Substitutions in a minibinder against DsbH

We start with an 86-residue minibinder of four helices, modelled against the disulfide bond reductase DsbH from Flavobacteriaceae. Its first three helices and their adjoining loops make most of the contact.

Here is the target: MKKLLFLAAFFIGFSALAQEEVKLNWLTDFEEAKKISKKEKKPILIYFTGSDWCPPCKMLKEDFFYTKKFKKKSKNFVLVMADFPRRIDIITDAERQQNRKLAQKYNTKNKFPNLVAVNHKGKELDNIMSYNMMRNTNRHYKFLDKVLKNY

And here is the starting binder: QLQQTMQRIAEMFQQMIEEYQGEEQIELLEFYLNDLDNEPWVSEMFSGGIDEDDEEYAQYAAFFEEFKAEMRPVFRQQLEQARAQQ

Computed backbone of the complex, before any changes:
Amino acid sequence: MKKLLFLAAFFIGFSALAQEEVKLNWLTDFEEAKKISKKEKKPILIYFTGSDWCPPCKMLKEDFFYTKKFKKKSKNFVLVMADFPRRIDIITDAERQQNRKLAQKYNTKNKFPNLVAVNHKGKELDNIMSYNMMRNTNRHYKFLDKVLKNY
Amino acid sequence: QLQQTMQRIAEMFQQMIEEYQGEEQIELLEFYLNDLDNEPWVSEMFSGGIDEDDEEYAQYAAFFEEFKAEMRPVFRQQLEQARAQQ
């Protein structure tokens, strides 16, 4: 009894010690995102990333996406992740085909990370390419604000 | 500030490499070495989005060359170790 409660408390404690994560509602289906965008009158934010190989994408996640400030701003967008992993088991073949088509249209310079804002019809509104060692997220928030102001 | 950013970039490469073993780790290390040699998205972590005429461009391009020189032998050693563990 006492040892069992200690082990259960350890696993429960470990889960409770997992920091409060900033949870974002990333969609992976662009057609679904367009429907939500139309219904809720929100622009779509397409995030081009390499989840298993892209260090600057990981750095942007830490500096920008995993912040309370971005979470608050993100409620005004429909978020779409366009992932390009090197492993074959992270995304489905259908998602891979969709993401290739999205990149052919919206990421023609093959930049990672890249954030592209589009309307519910898929018309590109604006973009912000790359994330370099200056680590300047104010440019990213100005990008978000500009998209929302003009929408 | 820039030196801290270079160190953080190197750590993120290592974190990604360490998430894999065997063939997947070998393939990732080969990919990283190839991109260092061909200057695609890796060079843009340093000078991407900066106009070539900007005074800062040369500084960040030089940091990429320094990063390349430091990381190439590290990635090669990791690749040799990963291959030996097959």

Binder helix 1 lies across the target's Pro55, Lys58 and Met59, while helix 2 gathers around target Trp53. Helix 3 meets target Pro56, Lys111 and Ser130, and several binder side chains surround target Met133. Every structure here, and every verdict that binding rises, falls or holds, is computed rather than measured. Each mutant is built on, and compared with, the best design so far, the incumbent. Substitutions are always in the binder.

We begin with Leu2Ser + Leu28Gln. Leu2, near the amino terminus, touches target Met133, and Leu28 in helix 2 rests against target Trp53. This variant is predicted to be a weaker binder than the incumbent. Gln28 still reaches the tryptophan, but Ser2 has no lasting partner. Both changes put polar groups beside hydrophobic ones, which may explain the loss.

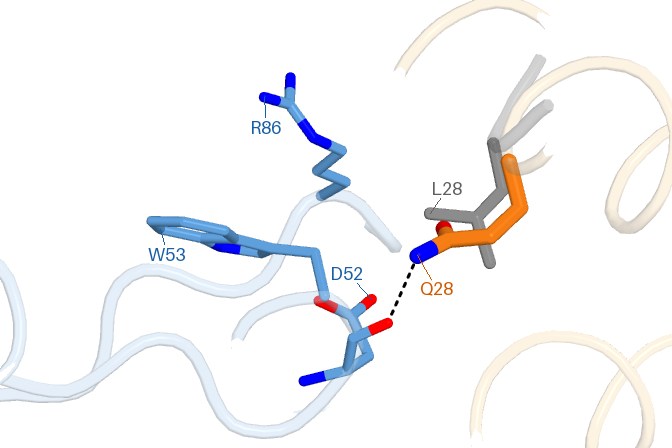
Leu28Gln beside target Asp52, Trp53 and Arg86, with the old side chain gray, the new one orange and target residues blue. Here and below, any dashes link polar atoms that lie close in one sampled model; the text counts only contacts that most of the models share.

Next is Thr5Val + Met45Tyr. Thr5 in helix 1 touches target Met133 and Arg135. Met45 in helix 3 sits on target Pro56 and shares a backbone hydrogen bond with Met133. The prediction for this pair is looser binding. Val5 loses Arg135, while Tyr45 keeps the backbone bond and spreads onto target Met59, Asn132 and Met133. Touching more need not mean fitting better, though either substitution could be responsible.

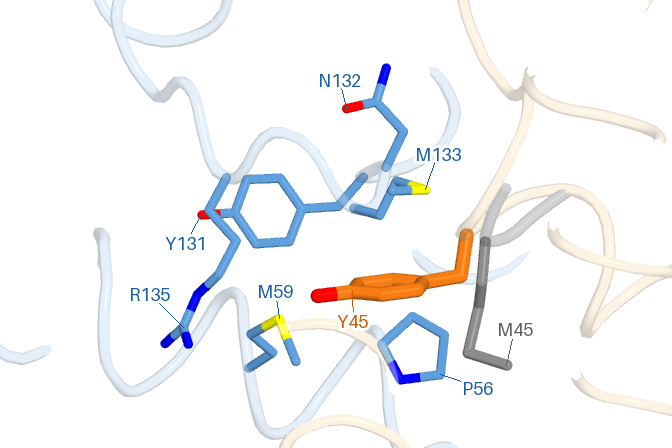
Met45Tyr among target Pro56, Met59, Asn132 and Met133, with the old binder laid onto the new pose.

Glu44Lys + Met45Val changes that same methionine and its neighbor, which forms a salt bridge with target Lys111 and a hydrogen bond to target Ser130. Carrying both, the binder is expected to be weaker. It cannot be placed reliably on the target, so its contacts are unknown, and repulsion between the lysines is only a plausible guess.

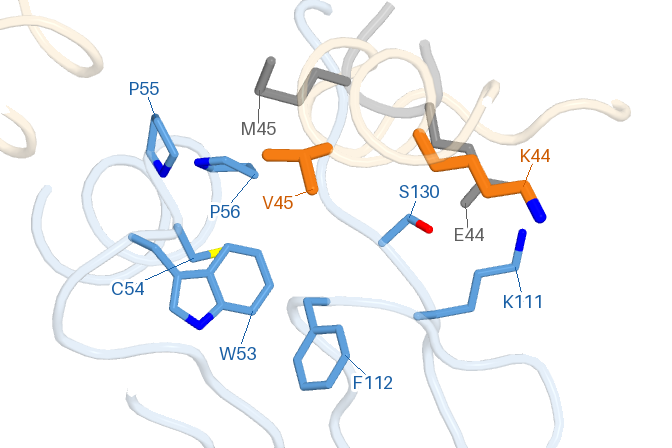
Glu44Lys + Met45Val laid onto the earlier design's pose, near target Pro56, Lys111 and Ser130.

Now take Tyr32Phe + Glu56Asn. Tyr32 in helix 2 leans on target Trp53 and hydrogen bonds to its backbone, while Glu56 in helix 4 just grazes target Met134. The mutant is modelled as a weaker binder. Phe32 keeps the ring contact but has no hydroxyl for the bond, and Asn56 holds nothing steadily. The missing hydrogen bond seems the likelier cost.

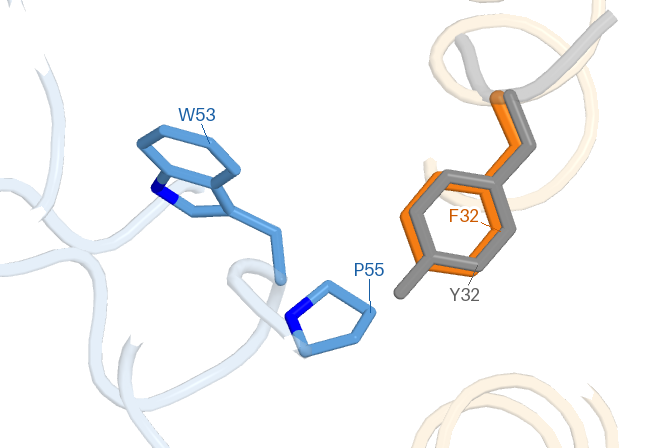
Tyr32Phe beside target Trp53 and Pro55.

In Arg8Glu + Gln81Glu, the helix 1 arginine starts out paired with target Glu62, and the helix 4 glutamine has no regular target contact. Here the computed binding is tighter, and the mutant becomes the incumbent. Glu8 forms a salt bridge with target Arg135, while Glu81 stays unengaged. The new pairing may suit this position better, although a more negative binder might also simply suit a lysine-rich target.

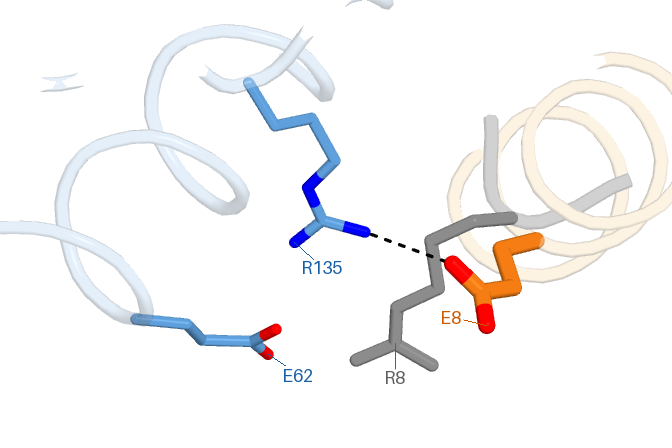
Arg8Glu with target Glu62 and Arg135.

On that background comes Met12Val + Phe46Ile. Met12 in helix 1 lies against target Lys58 and Met59, and Phe46 in helix 3 against target Met133. With these substitutions, the binder is predicted to be weaker. Those contacts all survive, and Val12 adds target Pro55, so the contacts alone give no explanation. Perhaps the smaller, branched side chains fill the space less well.

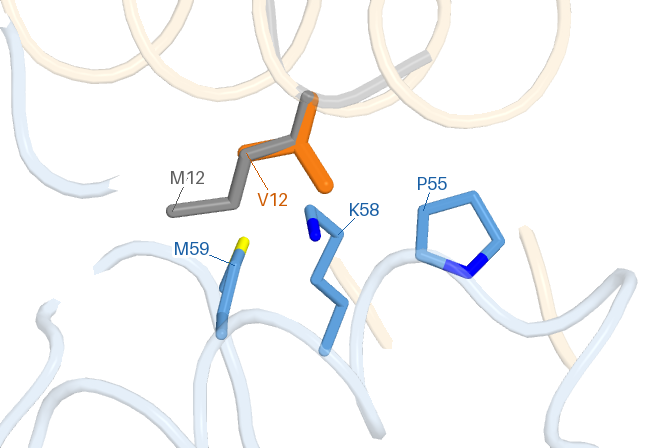
Met12Val near target Pro55, Lys58 and Met59, with the old binder laid onto the new pose.

Met45Gln + Glu56Ser revisits the methionine on target Pro56 and the glutamate brushing target Met134. This variant is computed to bind less well than the incumbent. Gln45 still touches Pro56 and now hydrogen bonds to target Ser130, but the backbone bond to target Met133 is gone, and binder Trp41 leaves Pro56. Ser56 has no stable partner. A polar residue at 45 may pull this patch out of register.

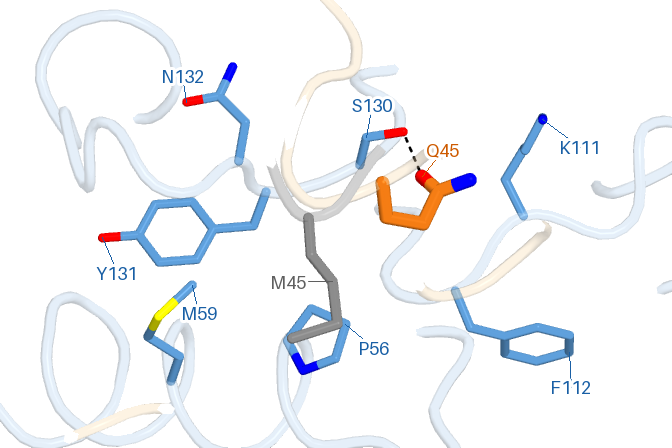
Met45Gln among target Pro56, Met59, Phe112 and Ser130.

Consider Glu44Tyr + Glu56Met, replacing the partner of target Lys111 and Ser130 along with that peripheral glutamate. The modelled binding is far looser. Tyr44 lies against target Lys111, Met129 and Ser130, but makes neither the salt bridge nor the hydrogen bond, and Met56 finds no lasting contact. Aromatic bulk appears a poor exchange for a well-placed carboxylate.

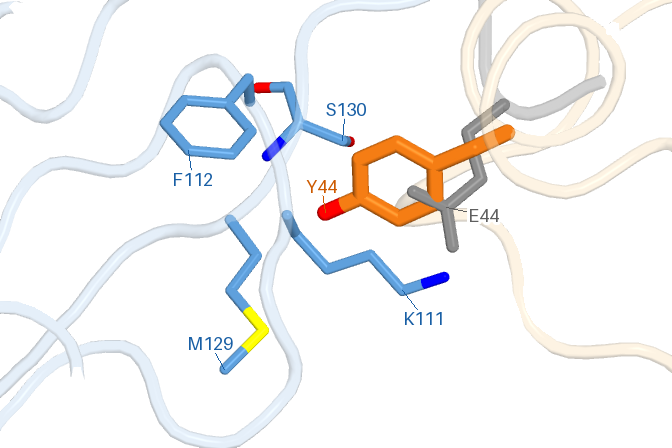
Glu44Tyr beside target Lys111, Phe112, Met129 and Ser130.

Thr5Pro comes alone, early in helix 1, where the incumbent's threonine touches target Met133. Carrying it, the binder is expected to be stronger, so the proline joins the incumbent. Pro5 touches the same methionine, and no change in contacts accounts for the gain. Proline is often tolerated in a helix's first turn, and its rigid ring may steady this end.

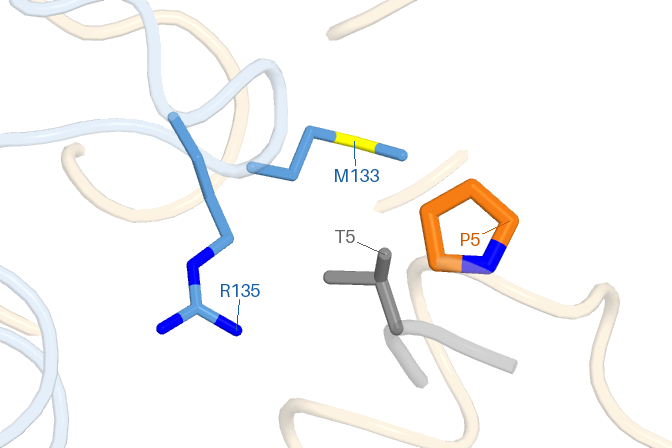
Thr5Pro beside target Met133 and Arg135.

Then we have Pro40Asn + Ser47Thr. Pro40, in the loop before helix 3, rests on target Lys111, while Ser47 in that helix has no consistent partner. The variant is predicted to be a stronger binder, and both substitutions are carried forward. Asn40 touches target Asn110, and binder Glu39 trades its hydrogen bond with Asn110 for a backbone hydrogen bond to Lys111. A freer loop may permit this, though Thr47, still without a partner, could contribute indirectly.

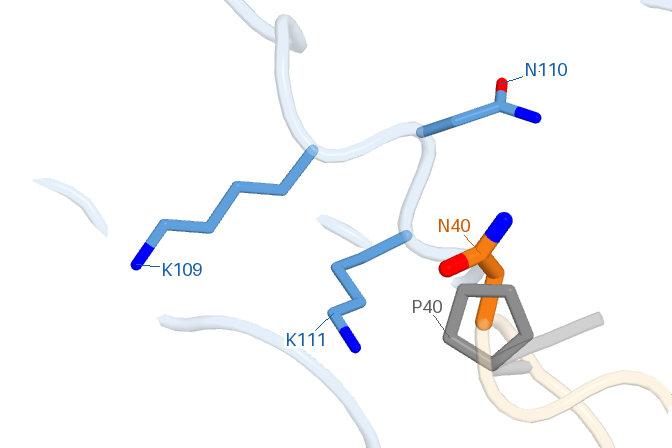
Pro40Asn beside target Lys109, Asn110 and Lys111.

Phe46Trp enlarges the helix 3 ring that meets target Met133. For this substitution, the prediction is looser binding. Trp46 keeps that contact, but binder Glu19 loses its salt bridge to target Lys58, and binder Glu39 its backbone bond, while other hydrogen bonds appear. The larger ring may shift how the whole binder sits.

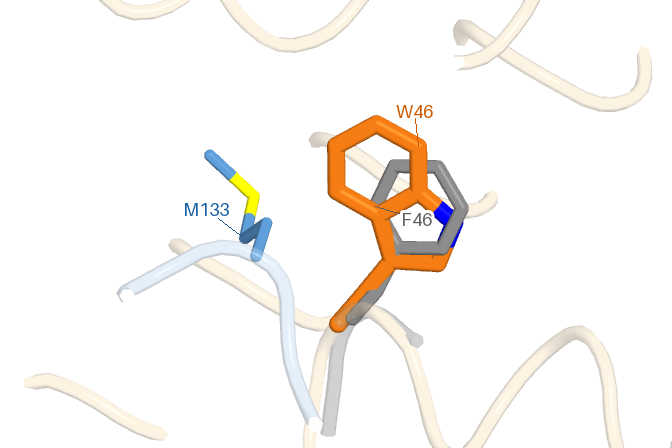
Phe46Trp against target Met133.

Phe31Trp + Gly49Gln alters a helix 2 ring lying on target Trp53 and Arg86, and a loop glycine that skims target Arg139. With this pair, the binder is expected to be far weaker. No trustworthy arrangement of the complex emerges, so crowding at Trp53 and strain in the loop both remain conjecture.

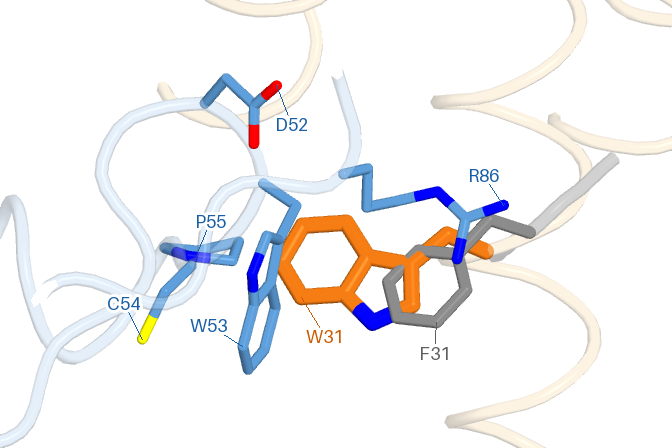
Phe31Trp laid onto the earlier design's pose, near target Trp53, Pro55 and Arg86.

Glu44His + Gly49Arg changes the same glycine, together with the glutamate that holds target Lys111 and Ser130. This mutant is modelled as a much weaker binder. His44 touches Lys111 without either polar interaction, and Arg49 reaches target Ile128 but sits close to target Arg139. A lost attraction and a new repulsion probably add up.

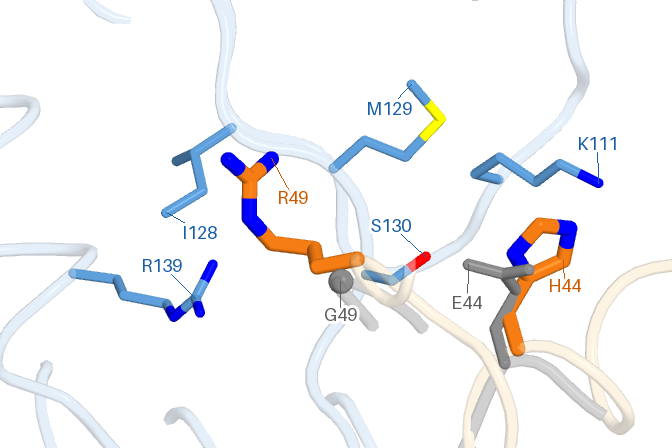
Glu44His + Gly49Arg with target Lys111, Ile128, Ser130 and Arg139.

Asn40Tyr + Gly48Glu involves two loops: Asn40 touches target Asn110, and Gly48 makes a backbone hydrogen bond to target Asn132. The computed binding is far looser. Tyr40 has no settled contact, and binder Glu39 loses its backbone bond. Glu48 keeps the Asn132 bond and leans on target Ser130, where binder Glu44 loses its packing. Both loops may be disturbed by the added bulk.

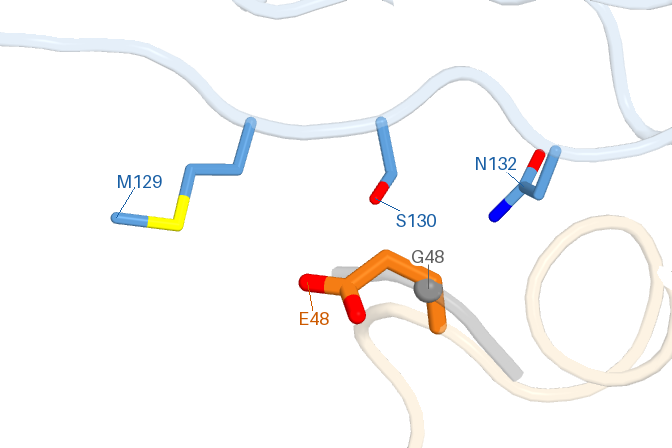
Gly48Glu beside target Met129, Ser130 and Asn132.

In Gln15Trp + Glu44Asn, the helix 1 glutamine lies against target Lys58, and the glutamate again pairs with target Lys111 and Ser130. Carrying these, the binder is predicted to be much weaker. Each new residue still touches its lysine, but Asn44 loses the salt bridge and the Ser130 bond, and binder Glu39 and Asn40 lose contacts too. Asparagine is probably too short here, as well as uncharged.

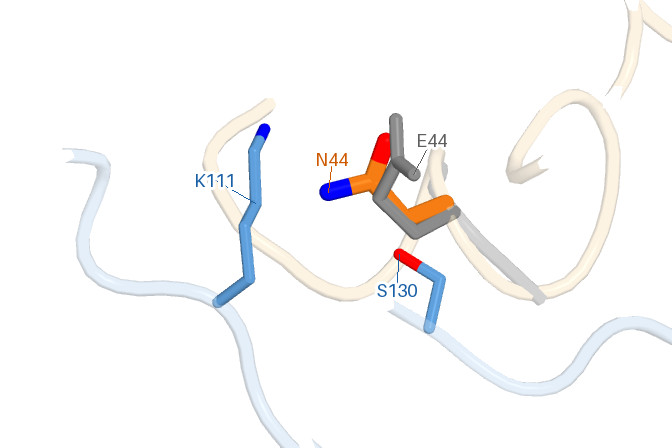
Glu44Asn with target Lys111 and Ser130.

Phe13Leu + Gln15Arg stays within helix 1, where Phe13 covers target Pro55 and Gln15 meets target Lys58. The variant is computed to be a far weaker binder. Leu13 still reaches Pro55, but Arg15 has no steady partner, and binder Tyr32 no longer rests on target Trp53. A positive charge near Lys58 may be unwelcome, and removing the ring may loosen nearby packing.

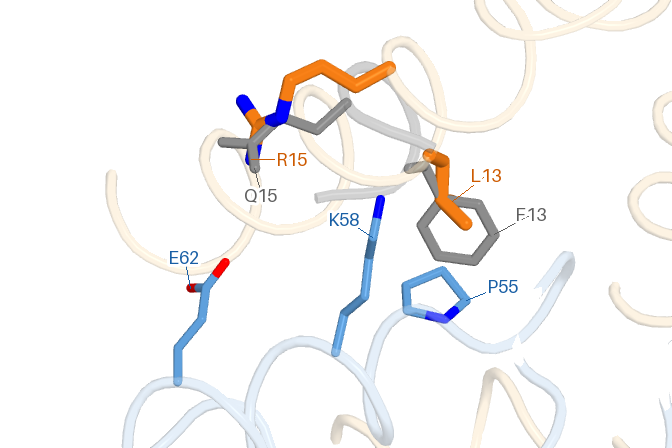
Phe13Leu + Gln15Arg near target Pro55, Lys58 and Glu62.

Now take Met12Tyr + Gly48Glu, replacing the methionine on target Lys58 and Met59 and the glycine bonded to target Asn132. The prediction is looser binding. Tyr12 gains hydrogen bonds to target Glu62 and Arg135, yet Glu48 again takes over binder Glu44's packing against target Ser130, and binder Glu39 and Asn40 lose contacts. The repetition casts suspicion on Glu48, though it never appears alone.

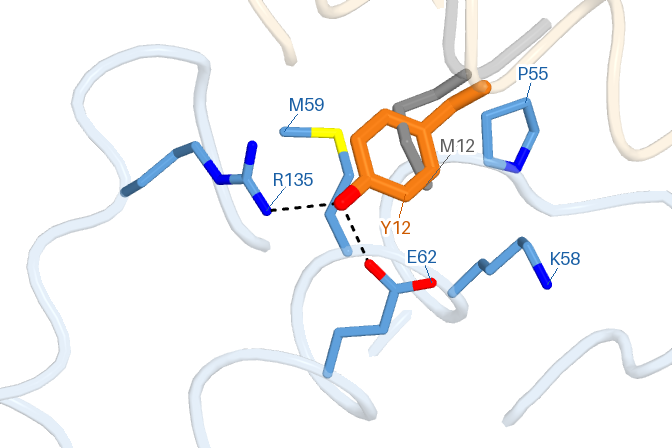
Met12Tyr among target Pro55, Lys58, Met59, Glu62 and Arg135.

The best design overall is therefore Thr5Pro + Arg8Glu + Pro40Asn + Ser47Thr + Gln81Glu. It is predicted to bind far better than the start, and its interface is modelled with confidence.

Its sequence is: QLQQPMQEIAEMFQQMIEEYQGEEQIELLEFYLNDLDNENWVSEMFTGGIDEDDEEYAQYAAFFEEFKAEMRPVFRQQLEEARAQQ

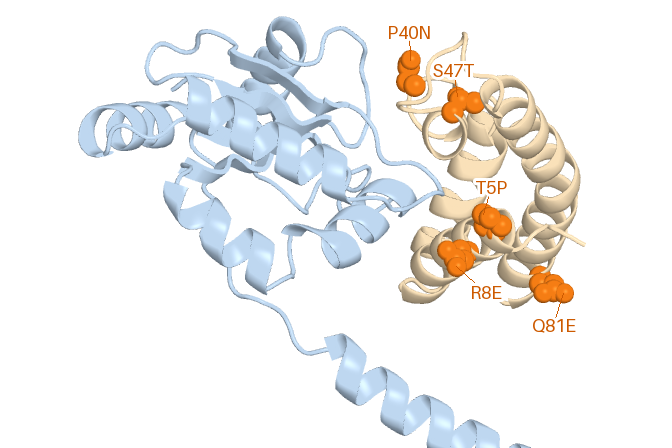
The final complex, with the target pale blue, the binder pale orange and side chains that differ from the start as orange spheres.

So what does this target want? The predictions favor keeping a hydrophobic center, with binder Phe13, Met16, Leu28, Phe31, Tyr32, Trp41 and Met45 around target Trp53, Pro55 and Pro56, and binder Met12 on target Lys58 and Met59. A second cluster, binder Pro5, Ile9, Phe46, Tyr60 and Phe63, surrounds target Met133. The favored polar anchors on the binder are the Tyr32 hydroxyl, the backbone bonds of Glu39, Met45 and Gly48, and especially the Glu44 carboxylate facing target Lys111 and Ser130. Every mutant lacking that glutamate fares worse in the predictions, although each carries a second substitution.

The predicted gains lie at the edges. Proline at 5 is the only one shown in isolation. Glutamate at 8 and asparagine at 40 each arrive with a companion, and the Glu8 salt bridge is not among the final design's contacts. The predictions argue against tryptophan at 46 and, less directly, against polar replacements in the hydrophobic patches, resizing the side chains at 12, 13, 31 and 45, and bulky replacements for the glycines at 48 and 49. They favor preserving the fit of the center over simply adding contacts.